# Designing a minibinder against an AraC-type domain

The target is the AraC-type arabinose-binding/dimerisation domain-containing protein from Nitrospinota bacterium.

Target sequence: MITFIDTGACEWKTLGEGLGEAAEVVNRSLCGAKQIRASLRWLGAGERFEAEPLSGGHQLIYVMEGSGTVVLGEKEYEVGPGAGLYLGPGEGEALRGPDGSGGPLKAFHLIGEPQ

Starting binder: GKKENLIELLYLLMDFIDVNIDDEDDDDEEYSEVILAIMGLIVKLAKLIQKDFGSVSKETKKILRKARKIMKKLSKRFRFRYPRFLFIIAK

The predicted pose of the binder on its target:
């Protein structure tokens, strides 16, 4: 199977007040992916994204552009391009966009669930 | 535990790449930023598994060798928008 993923053609959607924008770019319908799905996420200043725990799945969050903060329990980590985070089953986190005038945080959020 | 979870995730990503990138003999293909991101994640997971674990199964060693091939492909792409350094924050 030959898969073509054109992120420029994917529809970006506003997710609600303070929750930024996202575009799902890997799923079964776009590219035949059966056990993974992934989204690009865009967080401006003051915006946040919460990766809710999955009972049987894995999550990776990968910062592609910009800067932000990862909140894991009571700890916070400043992150920029190239930073990654793994969440195993039952683990969740919050990701916040930049504090100031820096460019928006662009992140790749991947979910893998074995069948 | 954490070791098995990381290995399982590596398997899922490698399976996706094996299915969705079938022209590995042609180095001229341009990959989307999504594919490059997945390839980068594979390399980082493989490095974490090798660093944190002294002994892994024979099957896992085969997948880690495939991940090294992906690292070679990524070095051809580093001059594009892909970040110069990567790390993974793990619990």

All structures and effects on binding here come from computed models of the complex, not from measurements.

## Trial 1: L9S + F16V

What happens when two side chains on the binder's first helix shrink?

Result: Computed binding drops sharply. In the parent, L9 rests against target H58, L60 and Y86, while F16 covers target V26, C31, A33 and I36. The variant has no reliable placement, probably because too much nonpolar surface is gone.

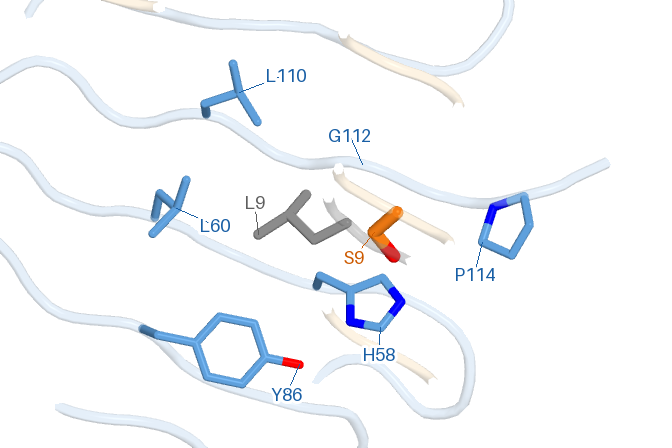
L9S near target H58, L60 and Y86, overlaid on the parent's pose, with the old side chain gray, the new orange and target residues blue. Here and below, any dashes link polar atoms that lie close in one sampled model; the discussion ignores those that don't recur across predictions.

## Trial 2: L6I + F16R + V34R + F85L

Can arginines replace hydrophobic residues, alongside two milder changes?

Result: The predicted effect is strongly negative, and the pose is uncertain. Binder V34 had contacted target T7, V25 and F108. Burying charge there or at position 16 is probably costly, though neither change is isolated.

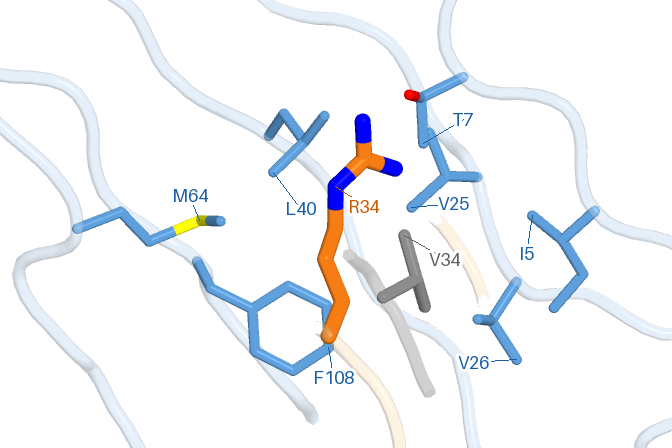
V34R near target T7, V25 and F108, overlaid on the parent's pose.

## Trial 3: F87A + I88E

How does the binder's strand respond to alanine and glutamate?

Result: Predicted binding is reduced, with no dependable pose. Binder I88 lay against target L85, and F87 grazed target G84. Glutamate is likely a poor partner for that leucine.

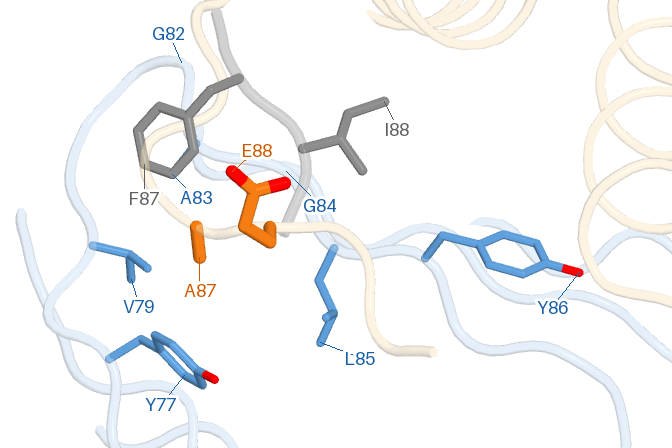
F87A + I88E near target G84 and L85, overlaid on the parent's pose.

## Trial 4: L6Y + E33L

What comes of adding a ring and removing an acid?

Result: The variant is far inferior by the score and cannot be placed with confidence. Binder L6 had touched target Y86, while E33 hydrogen-bonded to target T7 and formed a salt bridge with target K106. Leucine can supply neither polar interaction, which may explain the loss.

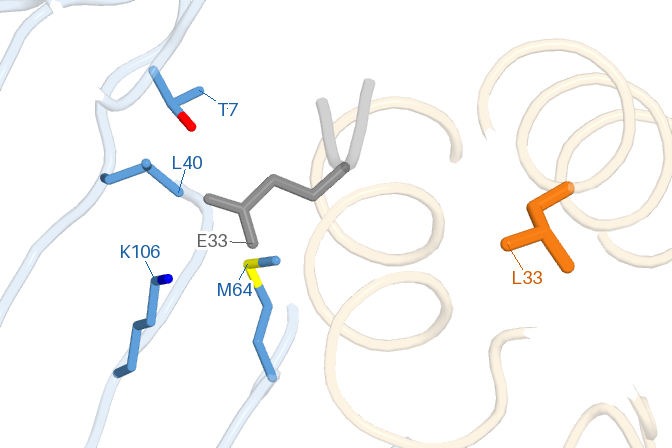
E33L near target T7 and K106, overlaid on the parent's pose.

## Trial 5: F16V + K91N

How does valine at 16 fare with a different accompanying change?

Result: Computed binding goes down, and the pose is again unreliable. Binder K91 only brushed target E91, so suspicion falls on F16V: valine probably cannot cover the patch that the ring did.

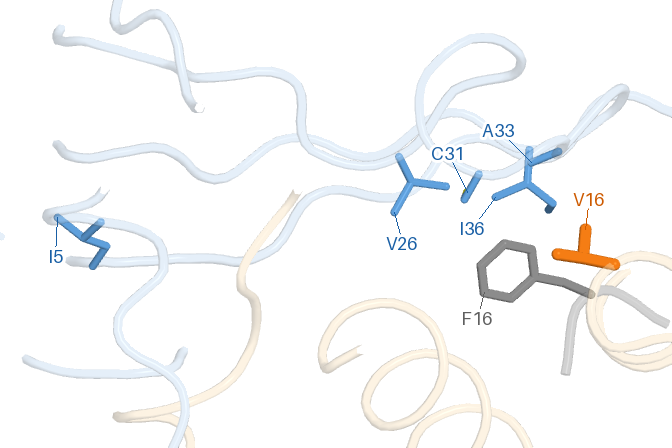
F16V near target V26, C31, A33 and I36.

## Trial 6: L6F + R81F

What do two new phenylalanines do?

Result: Predicted binding is essentially unchanged, and the parent stays. Binder F6 meets target Y86 as leucine did, and position 81 has no lasting target contact either way. Position 6 seems to tolerate a ring without profiting from it.

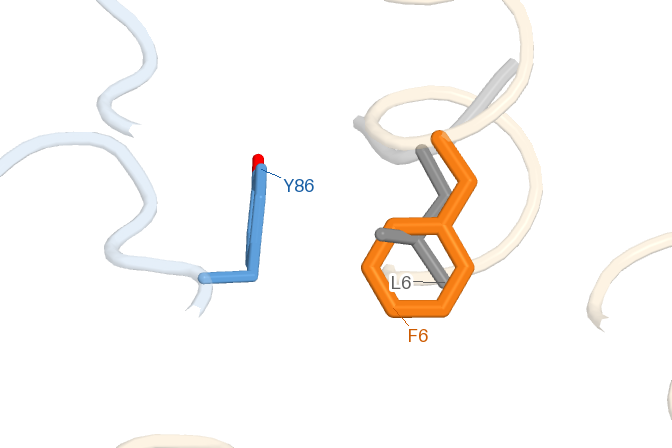
L6F beside target Y86.

## Trial 7: L6I + L12A

What if one leucine becomes isoleucine and another alanine?

Result: The pair is predicted to destabilize the complex greatly, leaving its arrangement unclear. Binder L12 reached target Q35, G112, E113 and P114. Alanine probably leaves a gap, although L6I could contribute.

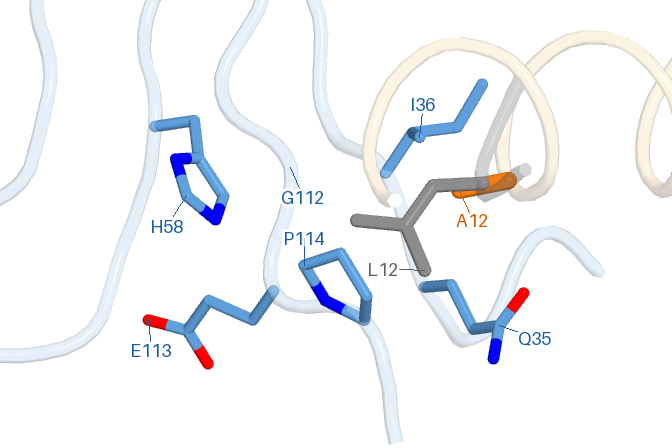
L12A near target Q35, G112 and P114.

## Trial 8: L9Y + F85S + L86R + F87W

What follows from enlarging position 9 while rewriting 85 to 87?

Result: Predicted binding is much reduced, and no trustworthy pose emerges. Binder residues 85 to 87 had only skimmed the target. Tyrosine may crowd the space among target H58, L60 and Y86, but the causes cannot be separated.

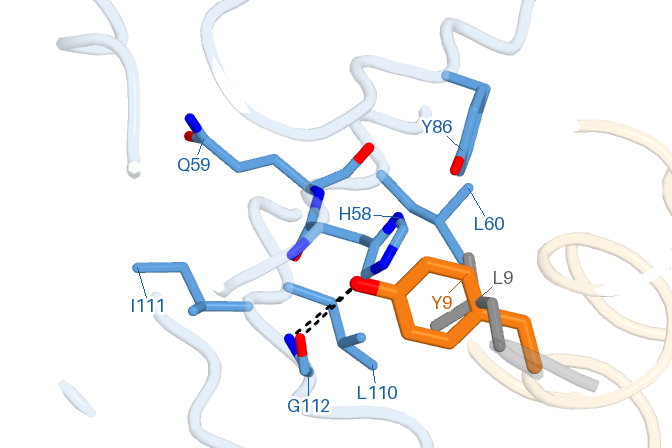
L9Y near target H58, L60 and Y86.

## Trial 9: L9V + L86Q

How do valine and glutamine compare with two leucines?

Result: Computed binding rises sharply, and this variant becomes the parent. Binder V9 keeps target H58, L60 and Y86. Where leucine hardly touched, binder Q86 hydrogen-bonds to the backbone of target E78 and pairs backbone to backbone with target G84. Binder L13 also gains target L60, and I88 gains target V70. A closer helix fit and a better anchored strand could both contribute.

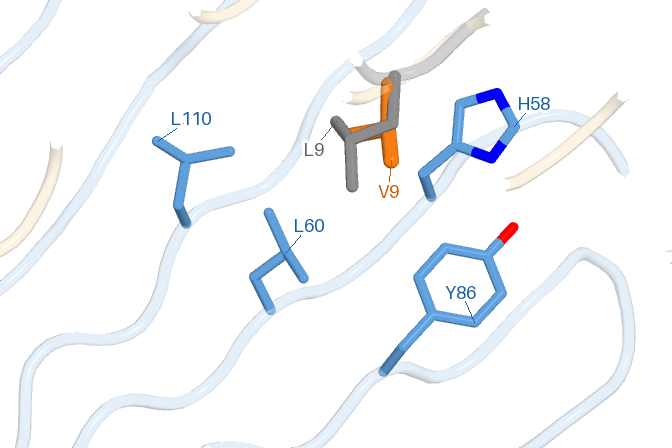
L9V near target H58, L60 and Y86.

## Trial 10: L13P + E29A

What do proline in the first helix and alanine in a loop bring?

Result: The predicted effect is heavily negative, with no credible pose. Binder L13 had rested on target L60 and L110, whereas E29 had no stable contact. Proline lacks the backbone NH a helix needs, making it the likelier cause.

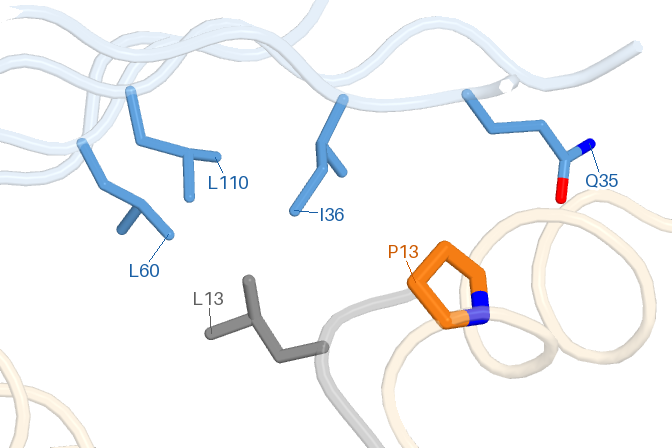
L13P near target L60 and L110, overlaid on the parent's pose.

## Trial 11: V19M + L45F

How do two larger hydrophobic residues fare?

Result: Computed binding falls steeply. Binder M19 stays marginal, while F45 adds target Y86 to its contact with target L60. However, binder K44 loses target Y62 and G84, and Q86 loses its bond to target E78. The ring may displace its neighbours.

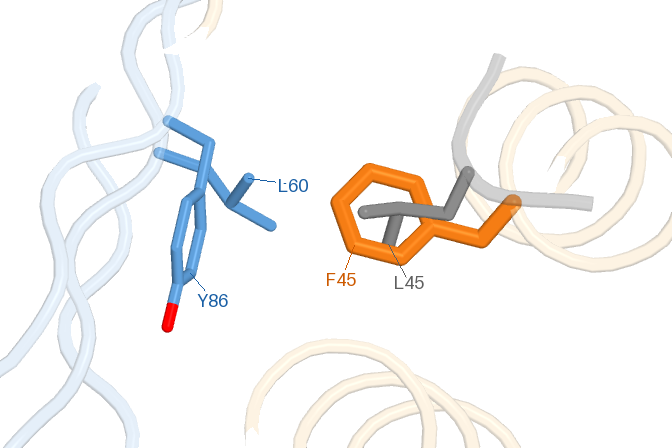
L45F near target L60 and Y86.

## Trial 12: V34Y + I89L

What happens with tyrosine in the second helix and leucine in the strand?

Result: By the score, this design is far inferior. Binder Y34 keeps target V25 and F108 and trades I5 for V26, but binder E33 loses its hydrogen bond to target T7. L89 gives up a faint contact. Bulk at 34 may disturb the adjacent polar anchor.

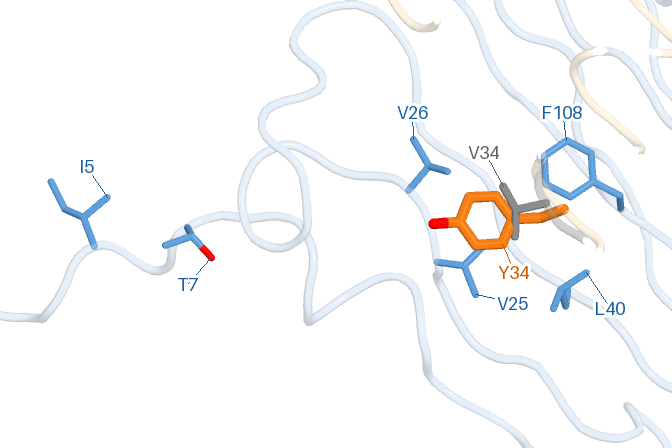
V34Y near target I5, V25, V26 and F108.

## Trial 13: N5V + E8Y

Can less polar residues serve early in the first helix?

Result: Predicted binding is greatly reduced, and the placement is doubtful. Binder N5 and E8 both touched target H58, E8 through a hydrogen bond. That histidine may need polar partners.

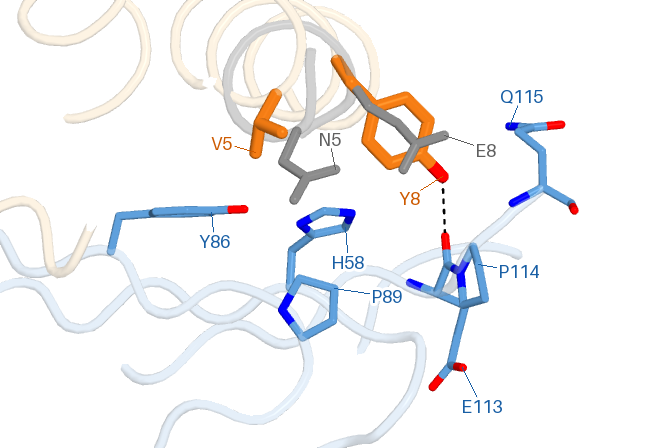
N5V + E8Y near target H58 and P114.

## Trial 14: V19D + D23Y

What if one position gains an aspartate and another loses one?

Result: Predicted binding is improved, and both changes are carried forward. Binder D19 grazes target M1 as valine did, and Y23 has no persistent target contact. The contacts do not explain the gain.

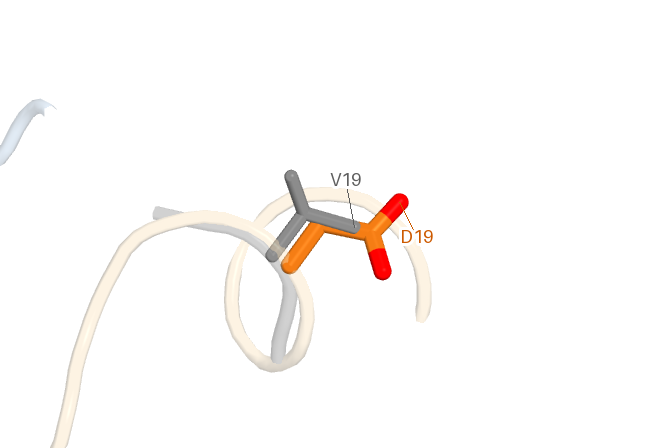
V19D, with no target residue near enough to draw.

## Trial 15: E33W + I88F

How does the complex respond to aromatic rings at 33 and 88?

Result: They are predicted to destabilize it markedly. Binder W33 still hydrogen-bonds to target T7 and touches more nonpolar surface, but the salt bridge to target K106 disappears. Binder F88 exchanges target V70 for V79, while V9 and L13 lose target L60. The added packing apparently does not repay these losses.

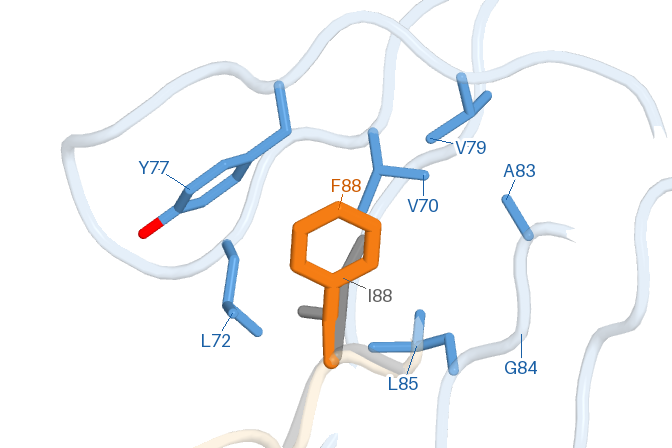
I88F near target V70, Y77, V79 and L85.

## Trial 16: N20H + E33R

What does reversing the charge at 33 do, together with histidine at 20?

Result: Computed binding goes down a long way. Binder H20 gains a hydrogen bond to the backbone of target C31, and R33 forms a salt bridge with target E65. But R33 loses the bond to target T7 and sits near the positive target K106, suggesting that T7 and K106 matter more than E65.

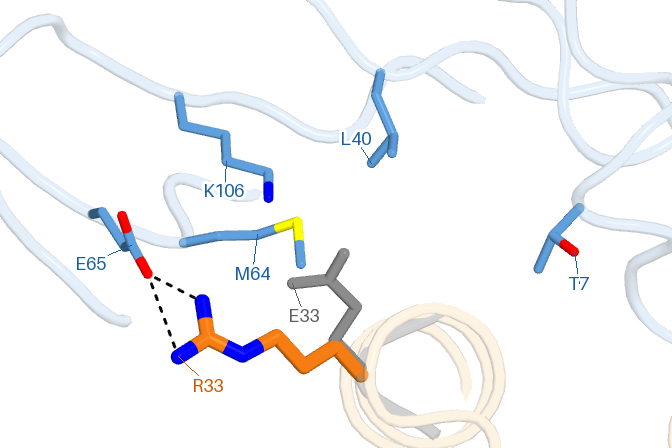
E33R near target T7, E65 and K106.

## Trial 17: N5Q + E33D + A37P + F85K

What comes of changing both contacting helices and two loops at once?

Result: The predicted effect is positive, giving a new parent. Binder D33 keeps the bonds to target T7 and K106 without glutamate's closeness to the negative target E65. Binder Q5 adds target P89, P37 adds target M64, and K85 now lies against target G82 and A83. Proline may be tolerated because it sits early in its helix. No single change can claim the gain.

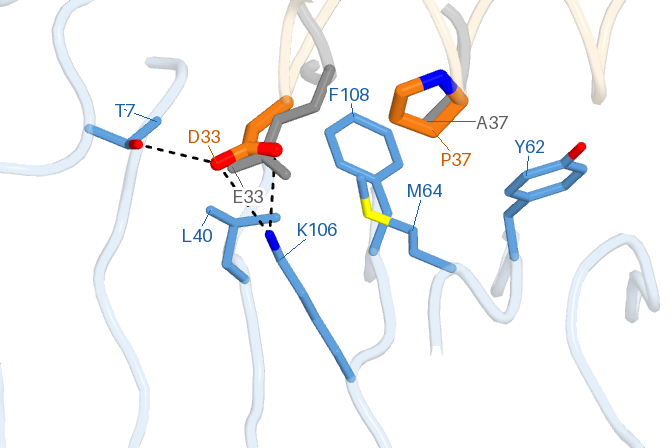
E33D + A37P near target T7, Y62, M64 and K106.

## Trial 18: F87L + A90R

What do leucine at 87 and arginine at 90 change?

Result: Computed binding stays about level, so the parent is kept. Binder L87 loses target L60 but retains G84, L85 and Y86. Binder R90 touches target L72 and E91, as alanine did. Both positions seem to allow some variety.

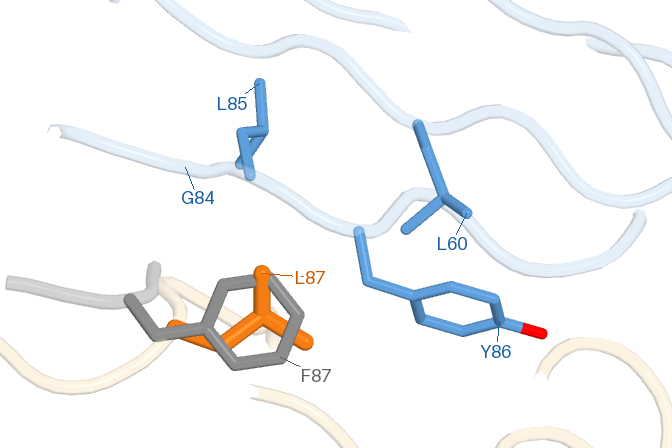
F87L near target L60, G84, L85 and Y86.

## Trial 19: R77Y + K85V + Q86F + I89L

How does a more hydrophobic C-terminal region perform?

Result: It is inferior by the score. Binder F86 lacks glutamine's hydrogen bonds to target E78 and G84, while V85 and L89 make only glancing contact. Binder position 77 stays off the interface. The lost hydrogen bonds are a plausible cause.

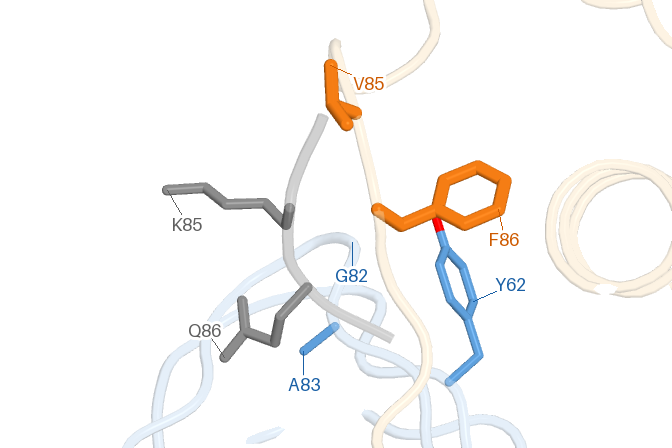
K85V + Q86F near target G82 and A83, with the parent overlaid on the new pose.

## What the predictions favor

The best design comes from trial 17 and carries N5Q + L9V + V19D + D23Y + E33D + A37P + F85K + L86Q. Its predicted binding is far better than the start's, and its interface is modelled with confidence.

Final binder: GKKEQLIEVLYLLMDFIDDNIDYEDDDDEEYSDVILPIMGLIVKLAKLIQKDFGSVSKETKKILRKARKIMKKLSKRFRFRYPRKQFIIAK

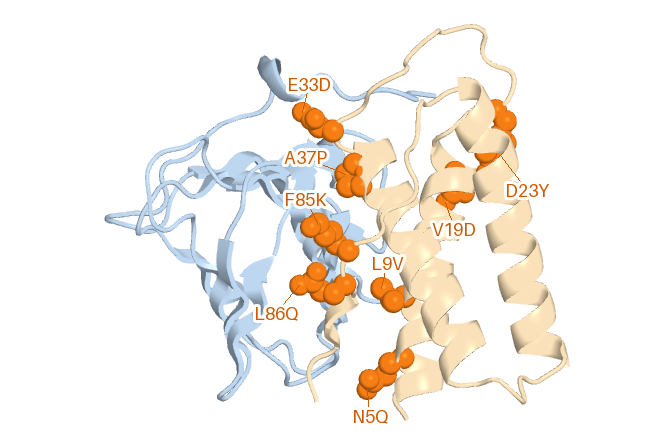
The final complex, with the target pale blue, the binder pale orange and side chains that differ from the start as orange spheres.

Since every trial combines changes, preferences at single positions are inferences. On the binder's first helix, the predictions favor a modest hydrophobic residue at 9, leucines at 12 and 13, and phenylalanine at 16 against target V26, C31, A33 and I36. Polar residues at 5 and 8 suit target H58. On the second helix, V34 meets target V25 and V26, while P37, I38, L41 and L45 cover the surface formed by target L60, Y62 and F108.

The models also favor a short acid at binder position 33 for target T7 and K106. Glutamine at 86 bonds to the target backbone, and isoleucine at 88 fits against target V70, Y77 and L85 as the strand pairs with target G84 and Y86.

The predictions argue against charges on the hydrophobic patches, smaller residues at binder positions 12 and 16, proline at 13, large rings at 9, 34, 45 and 88, and giving up the acid at 33 or the hydrogen bonds at 86.